The surface of the target, ubiquitin, that this antibody Fv covered was made largely of loops, with contributions from helix and strand. Exposed aromatic side chains lay among lysine and arginine residues, so the site offered both nonpolar packing and positive charge. The structures and binding effects described here were all predicted by computation, and none was measured in an experiment.

Target sequence: MYINITVDLSRYQRKTLDLRVSDRQPVKQLIRTVWTIAGIQKAPRSGYWVRVENKEQMIRGFDILGDKRISDGDKLTVL

Starting design: VH: QITLKESGPTLVKPTQTLTLTCTFSGFSVDEEGVIVSWIRQPPGKALEWLASIVFSDTQIYNPSLKSRLTVTKDTSKNQVVLTMTNMDPVDTATYYCARLWFDAFAYWGQGTLVTVSS VL: DIQMTQSPSSLSTSVGDRVTITCRASQDIDDFLAWYQQKPGKAPKLLIYDATSLHSGVASRFSGSGSGTDFTFTISSLQPEDVATYFCQQYFRGRSTFGQGTKLEIK

Predicted structure:
């Protein structure tokens, strides 16, 4: 199923992205999509770690978004 | 530079409990994103992942060994400790600690051979 | 658990030859696969992660390809220092399992 999320890229000096994504994809794939859209050339600083700000939750590269209950309106920060 | 070093006994008798310590330099075990794992390799055989501990203190265990394993973290000493109960000769292996990078094992200690024998 | 089947189990070839090693996963693991080199008495060395990404400081003659269930590791031109055992690791959903390895020797 598709969900609407916000991805904070301030640690990489990029604007926040509002994305509609499949909740069946792993976090690693989300980061690849975000890197492509934002034009970031450097590898992620902390690997594939992401903080879900509104849920005080950490997720990592192999986590499937829907299995970790990432849903509409969630605010994600790439570390 | 990042280094990891295993320490502990090299000879353990059957039924005894093994305690191994991994000591780190070049990073703090509490840093965001840090995961440290224990992996073993019996002589001439494939590697086997045992346990991981995350910077947030979450522990993850190999299900086939979970009842025998405990992994803990000592932030003040920058160490991770593995305890494995009821050792058996089949547990004879080189034990490694490693740090993950992009979920792969990018940094390894030199390993310590643990022999389980009467 | 996800089984990793690696082939061949051993390989003997000449300096300068192209070497190909394969791993097959028992289920779809996307690209959550790494390749390691291990020399006798030493810890493994990470060569490739995410199936195709070369780890920092690793020679460009090493490469990886594949996704899903079938993965290939390649050495484009074998060098004497490449004598080692090579193995794959899957890390789909964090439960790592390893291939049993391919022992690479030079004729």

Residues are numbered sequentially along each chain, not by an antibody convention. At the start, the heavy chain lay over target Pro44, Gly47, Tyr48, Trp49 and Met58, while the light chain faced target Pro26, Lys28 and Arg32. Both reached target Phe62. Each step was made from, and compared with, the baseline, meaning the best design up to that point.

## Step 1: light-chain 32 and 94

Light-chain Phe32 to Gln with light-chain Gly94 to Leu gave a variant predicted to bind more weakly. The Phe32 ring had rested against target Pro26, Lys28, Gly61 and Phe62, whereas Gly94 only grazed Phe62. The variant could not be placed reliably on the target, so lost aromatic packing was only a possible explanation.

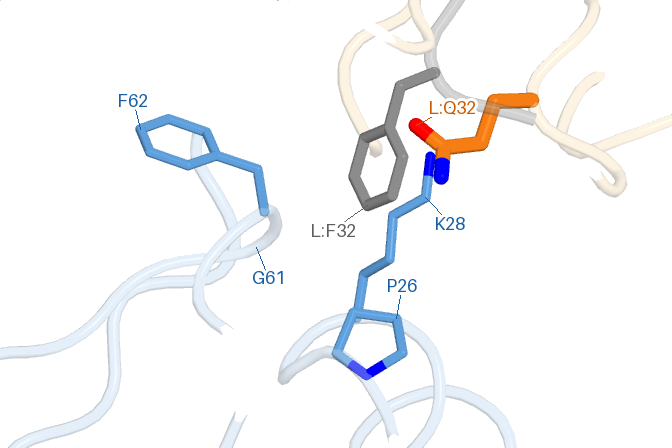
Light-chain Phe32 to Gln, with the old side chain in gray, the new one in orange and target Pro26, Lys28, Gly61 and Phe62 in blue. In every panel, a dashed line is a polar contact in that particular model; the text goes by what most predictions agree on, which may be fewer bonds.

## Step 2: light-chain 32 and 93

With light-chain Phe32 to Ser and Arg93 to Thr, the Fv was predicted to bind more weakly. No dependable structure of the complex emerged. Serine lacks the ring's broad surface, however, and neutral threonine could not reproduce the salt bridge from Arg93 to target Asp67.

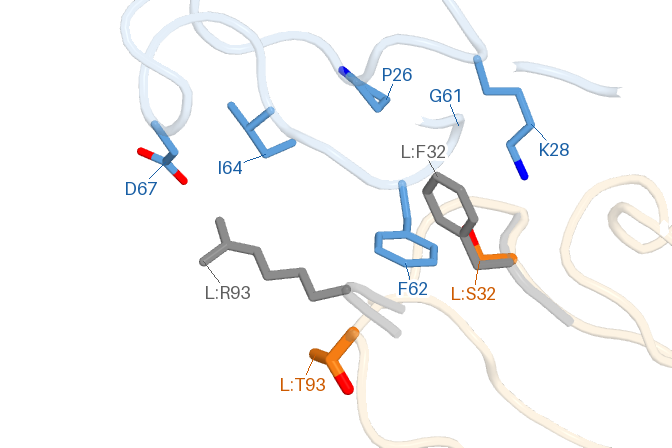
Light-chain Phe32 to Ser and Arg93 to Thr, overlaid on the baseline pose, with target Pro26, Lys28, Phe62 and Asp67.

## Step 3: heavy-chain 35 and light-chain 32

Heavy-chain Ile35 to Asp accompanied light-chain Phe32 to Gln, and predicted binding weakened. Ile35 had packed against target Trp49, so both edits replaced a hydrophobic contact residue with a polar one. The new contacts remained uncertain.

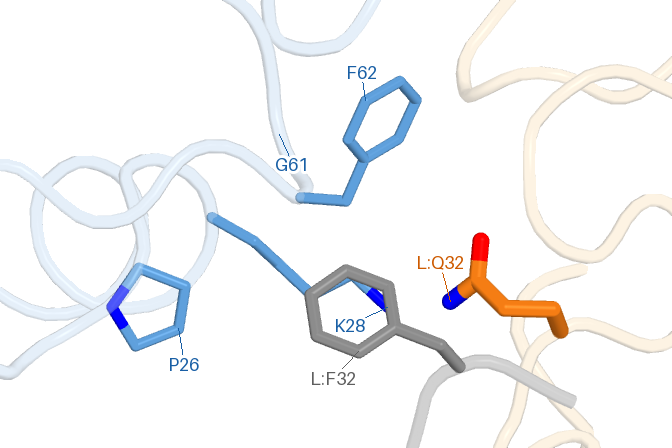
Light-chain Phe32 to Gln beside target Pro26, Lys28, Gly61 and Phe62.

## Step 4: light-chain 50 and 93

The variant carrying light-chain Asp50 to His and Arg93 to Asn was predicted to bind more weakly. Asp50 had formed salt bridges with target Lys28 and Arg32 and a hydrogen bond to Tyr48, while Arg93 had paired with target Asp67. Removing these complementary charges was a plausible cause, although no trustworthy pose was available to support it.

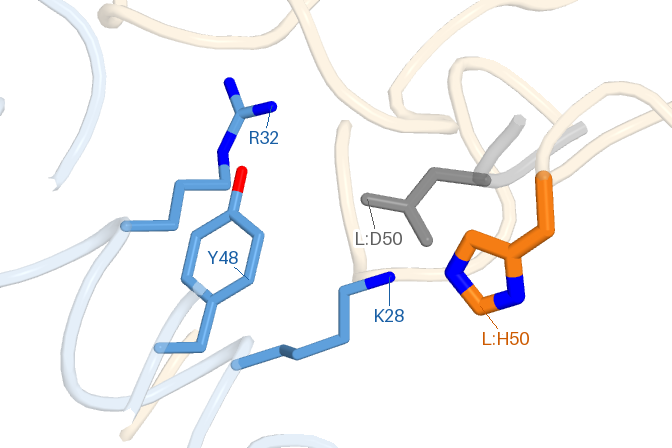
Light-chain Asp50 to His beside target Lys28, Arg32 and Tyr48.

## Step 5: light-chain 32 and 93

Light-chain Phe32 to Asn and Arg93 to Asn together led to weaker predicted binding. As in step 2, small polar residues replaced the ring and the charge that faced target Asp67. The binding mode was unresolved, and the two effects could not be separated.

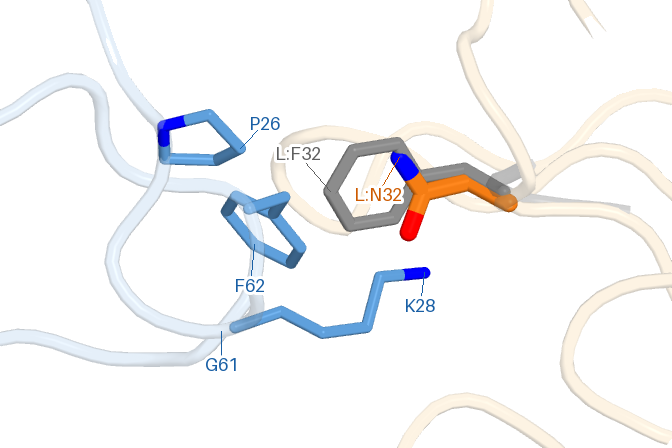
Light-chain Phe32 to Asn, overlaid on the baseline pose, with target Pro26, Lys28, Gly61 and Phe62.

## Step 6: heavy-chain 101 and light-chain 91

After heavy-chain Trp101 to Leu and light-chain Tyr91 to Pro, the design was predicted to bind more weakly. Trp101 had only brushed target Pro44, Arg45 and Gly47, and Tyr91 had scarcely reached target Phe62. These faint contacts did not explain the result, and the variant had no reliable pose.

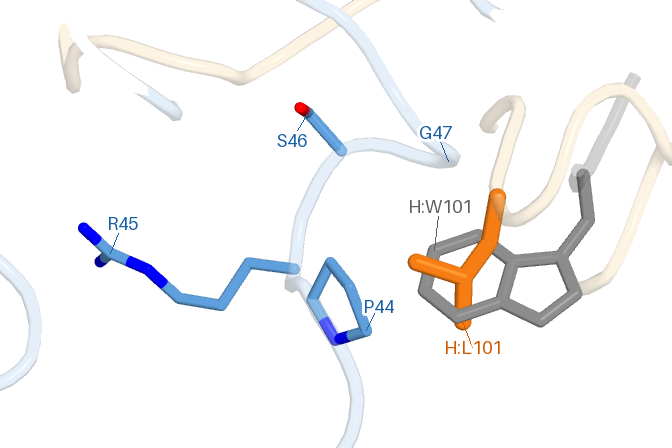
Heavy-chain Trp101 to Leu beside target Pro44, Arg45, Ser46 and Gly47.

## Step 7: light-chain 32 and 91

Light-chain Phe32 to Ile was combined with Tyr91 to Trp in the same chain, and the Fv was predicted to bind more weakly. Its placement was uncertain. Branched isoleucine may have been a poor substitute for a flat ring, or the larger tryptophan may have crowded the region near target Phe62.

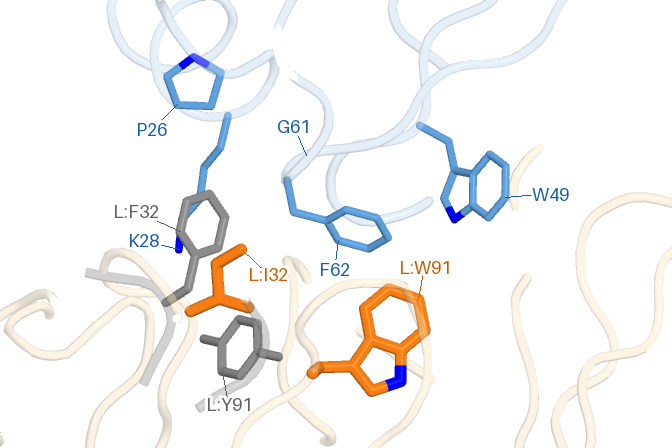
Light-chain Phe32 to Ile and Tyr91 to Trp, with target Pro26, Lys28, Trp49 and Phe62.

## Step 8: heavy-chain 35 and 54

Heavy-chain Ile35 to Trp and Val54 to Ala produced a design predicted to bind much more tightly. Both old residues had packed against target Trp49. The new ones kept that contact, and Trp35 extended to target Arg60 and Phe62. Heavy-chain Trp101 also settled against target Gly47, and heavy-chain Asp103 gained a hydrogen bond to the backbone of target Phe62.

The indole probably covered more of the surface, perhaps using room freed by alanine, but neither edit was tested alone. Both were carried into the new baseline.

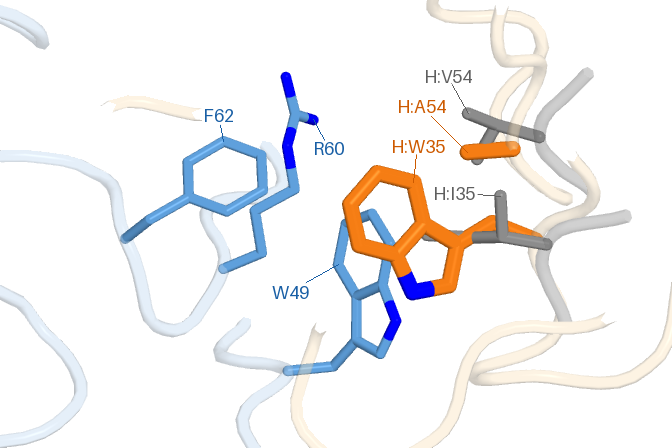
Heavy-chain Ile35 to Trp and Val54 to Ala, with target Trp49, Arg60 and Phe62.

## Step 9: heavy-chain 35 and 60

With heavy-chain Trp35 to Glu and Ile60 to Gln, the Fv was predicted to bind far more tightly. Glu35 exchanged the indole's packing for a salt bridge with target Arg60. Heavy-chain Gln60 lay against target Phe62, as isoleucine had, while heavy-chain Trp101 lost contact with target Arg45.

Pairing with the arginine's charge thus appeared more valuable than covering it, although the glutamine may have contributed. The acidic edit in step 3 was no direct test of this idea, since aspartate is shorter and light-chain Phe32 had also been removed. The design with Glu35 and Gln60 became the baseline.

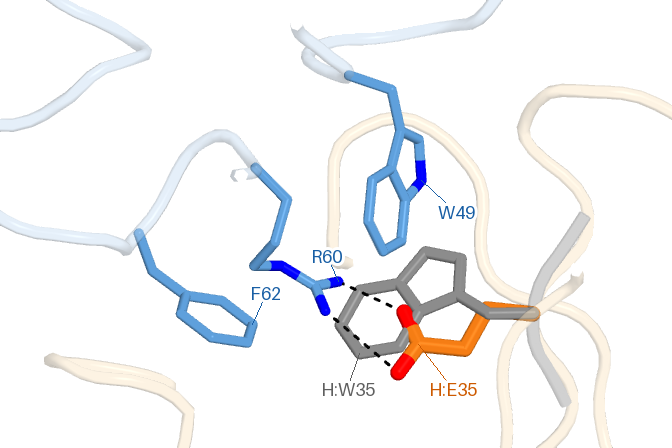
Heavy-chain Trp35 to Glu beside target Trp49, Arg60 and Phe62.

## Step 10: heavy-chain 32 and light-chain 94

Heavy-chain Glu32 to Thr and light-chain Gly94 to Ala made predicted binding much weaker. Threonine still touched target Leu79 but lost the salt bridge to Arg11. Heavy-chain Trp101 also left target Ser46 and Gly47. New contacts, including Ala94 against target Phe62 and a salt bridge from heavy-chain Asp103 to target Lys28, apparently did not compensate.

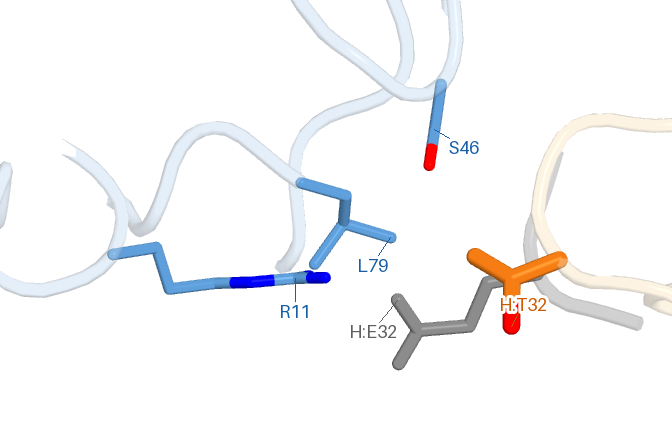
Heavy-chain Glu32 to Thr beside target Arg11, Ser46 and Leu79.

## Step 11: heavy-chain 101 and 103

Heavy-chain Trp101 to Phe with Asp103 to Gly left predicted binding essentially unchanged. Phe101 made no stable contact in place of those with target Ser46 and Gly47, and Gly103 gave up the salt bridge to target Arg60 and the hydrogen bond to Phe62.

Gains elsewhere may have balanced these losses. Heavy-chain Gln60 hydrogen-bonded to target Arg60, light-chain Phe92 met target Ile64, and light-chain Arg93 formed a backbone hydrogen bond with target Phe62. The baseline was retained.

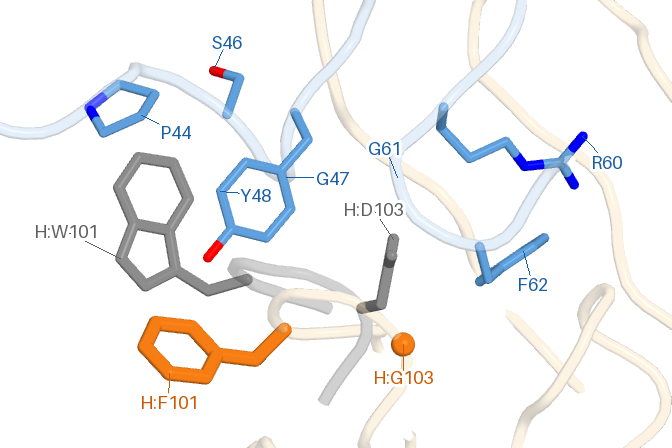
Heavy-chain Trp101 to Phe and Asp103 to Gly, with target Ser46, Gly47, Arg60 and Phe62.

## Step 12: heavy-chain 55 and 102

The variant with heavy-chain Phe55 to Met and Phe102 to Ile was predicted to bind much more weakly. Phe55 had spanned target Trp49, Met58 and Leu79, whereas methionine only skimmed Met58. The neighbouring heavy-chain Ala54 and Ser56 lost their packing too. Ile102 still reached target Pro44, Gly47 and Tyr48, so the visible damage centred on position 55, though either edit could have mattered.

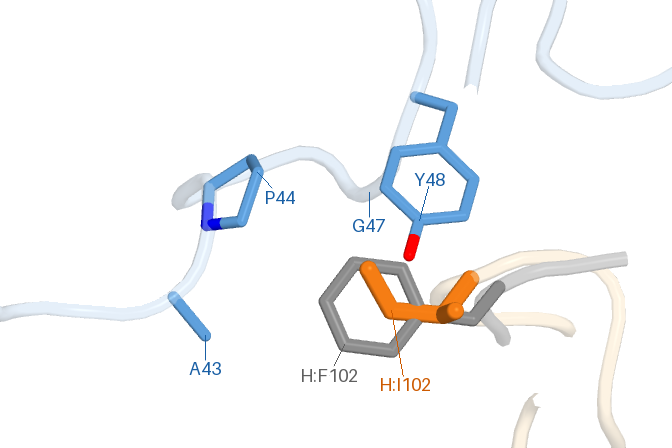
Heavy-chain Phe102 to Ile beside target Ala43, Pro44, Gly47 and Tyr48.

## Step 13: heavy-chain 33 and 102

Following heavy-chain Gly33 to Asn and Phe102 to Pro, the Fv was predicted to bind more weakly. Asn33 kept the backbone hydrogen bond to target Trp49 and added packing against it. Pro102 lost target Pro44 but gained a backbone hydrogen bond to Arg60. Lost packing at heavy-chain Ala54 and Ser56 and at light-chain Asp50 may have helped to outweigh these gains.

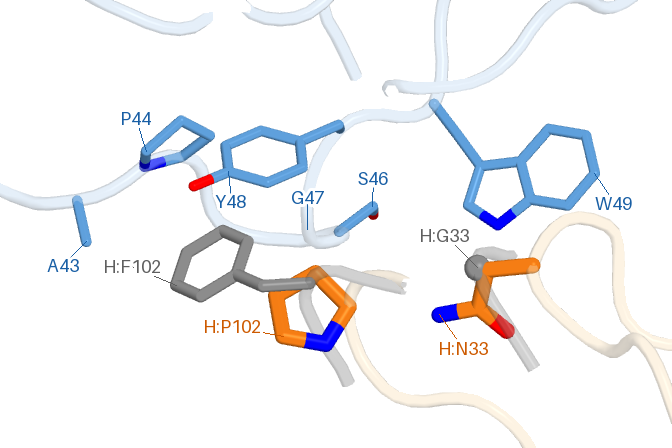
Heavy-chain Gly33 to Asn and Phe102 to Pro, with target Pro44, Gly47, Tyr48 and Trp49.

## Step 14: heavy-chain 102 and 103

Heavy-chain Phe102 to Met and Asp103 to Ala sharply weakened predicted binding. Methionine retained the ring's target partners, while alanine lost the polar links to target Arg60 and Phe62. Because removal of Asp103 had been tolerated in step 11, a poorer fit at position 102 was plausible, but the contacts did not show one.

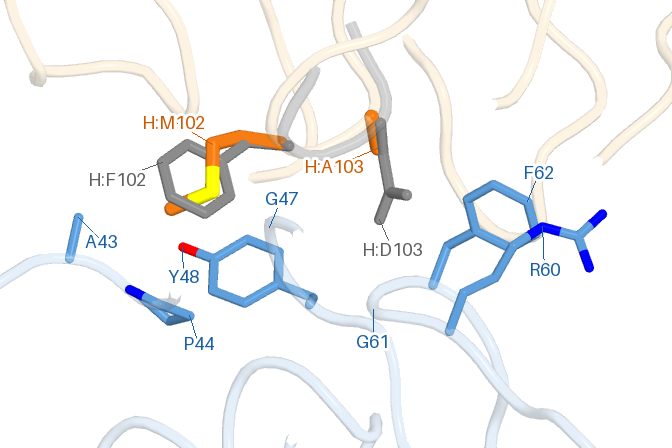
Heavy-chain Phe102 to Met and Asp103 to Ala, with target Pro44, Tyr48, Arg60 and Phe62.

## Step 15: heavy-chain 102 and light-chain 91

Heavy-chain Phe102 to Ile, paired with light-chain Tyr91 to Pro, gave an Fv predicted to bind far more weakly. This time isoleucine lost target Pro44, and heavy-chain Trp101 shifted from target Ser46 and Gly47 to Ala43 and Pro44. Position 91 remained in marginal contact with target Phe62, although proline could have altered the shape of its own loop.

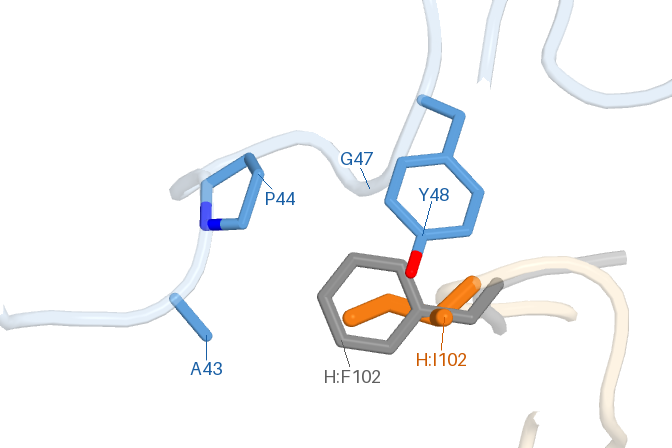
Heavy-chain Phe102 to Ile with target Ala43, Pro44, Gly47 and Tyr48.

## Step 16: heavy-chain 35 and light-chain 32

With heavy-chain Glu35 to Gln and light-chain Phe32 to Glu, predicted binding was much weaker. Gln35 touched target Trp49 and hydrogen-bonded to Arg60, but that arginine lost its salt bridges to both heavy-chain 35 and 103. The new light-chain glutamate paired with target Lys28 at the expense of packing against Pro26, Gly61 and Phe62. The added charge pair seemed too little to offset these losses.

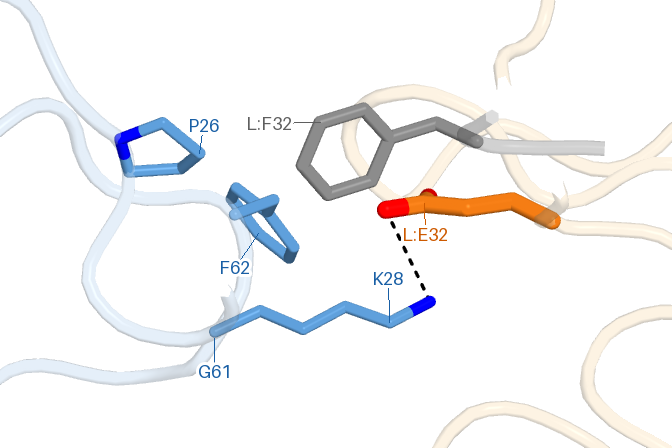
Light-chain Phe32 to Glu beside target Pro26, Lys28, Gly61 and Phe62.

## Step 17: light-chain 32 and 50

Light-chain Phe32 to Met and Asp50 to Asn yielded a design predicted to bind much more weakly. Methionine preserved most of the ring's contacts, losing target Gly61. Asparagine hydrogen-bonded to target Lys28 and Tyr48 but could not keep the salt bridges to Lys28 and Arg32. This suggested that the basic patch favoured a full negative charge, though the ring was also missing.

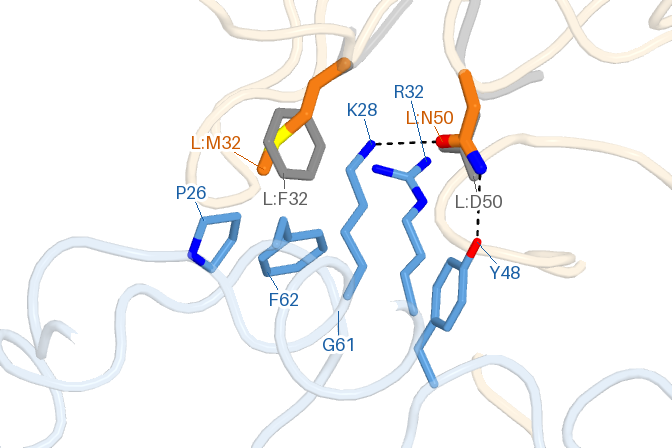
Light-chain Phe32 to Met and Asp50 to Asn, with target Lys28, Arg32, Tyr48 and Gly61.

## Step 18: heavy-chain 35 and 60

Heavy-chain Glu35 to Ile and Gln60 to Ile restored two starting residues, and the variant was predicted to bind far more weakly. Ile35 lay against target Trp49 and Arg60 without a salt bridge, and Ile60 lost the packing against target Phe62. The result was consistent with a role for the charge pair, and showed that heavy-chain Ala54 alone did not account for the baseline's advantage.

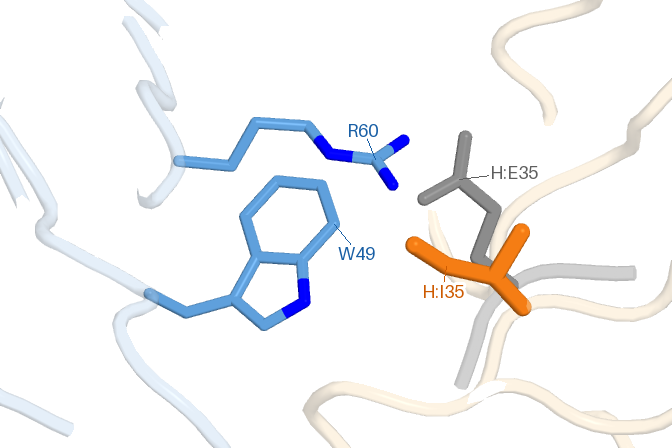
Heavy-chain Glu35 to Ile beside target Trp49 and Arg60.

## The resulting design

The best design came from step 9 and carried heavy-chain Ile35 to Glu, Val54 to Ala and Ile60 to Gln, with the light chain unchanged. It was predicted to bind much more tightly than the start, and its interface was modelled with confidence.

Final design: VH: QITLKESGPTLVKPTQTLTLTCTFSGFSVDEEGVEVSWIRQPPGKALEWLASIAFSDTQQYNPSLKSRLTVTKDTSKNQVVLTMTNMDPVDTATYYCARLWFDAFAYWGQGTLVTVSS VL: DIQMTQSPSSLSTSVGDRVTITCRASQDIDDFLAWYQQKPGKAPKLLIYDATSLHSGVASRFSGSGSGTDFTFTISSLQPEDVATYFCQQYFRGRSTFGQGTKLEIK

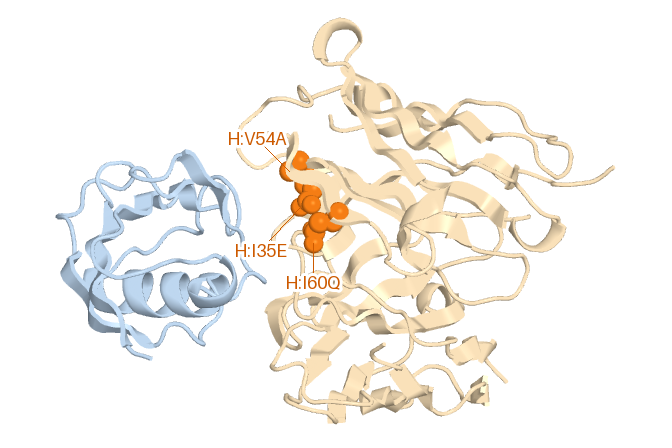
The whole final complex, with the target in pale blue, the binder in pale orange and side chains that differ from the start as orange spheres.

Because the edits came in pairs, preferences at single positions remained inferences. The predictions favoured acidic side chains opposite the target's basic residues: heavy-chain Glu35 at Arg60, heavy-chain Glu32 at Arg11, and light-chain Asp50 at Lys28 and Arg32, alongside the unedited light-chain Asp31. They also favoured aromatic rings at light-chain 32, over target Pro26, Lys28, Gly61 and Phe62; at heavy-chain 55, over target Trp49, Met58 and Leu79; and at heavy-chain 102, over target Pro44, Gly47 and Tyr48. A small residue at heavy-chain 54 and glutamine at heavy-chain 60 accompanied the gains, while heavy-chain 101 and 103 tolerated one joint replacement.

The predictions argued against neutralising heavy-chain Glu32, heavy-chain Glu35 or light-chain Asp50, and against exchanging any of the three phenylalanines for a polar or aliphatic residue, even when the substitute reached the same target residues.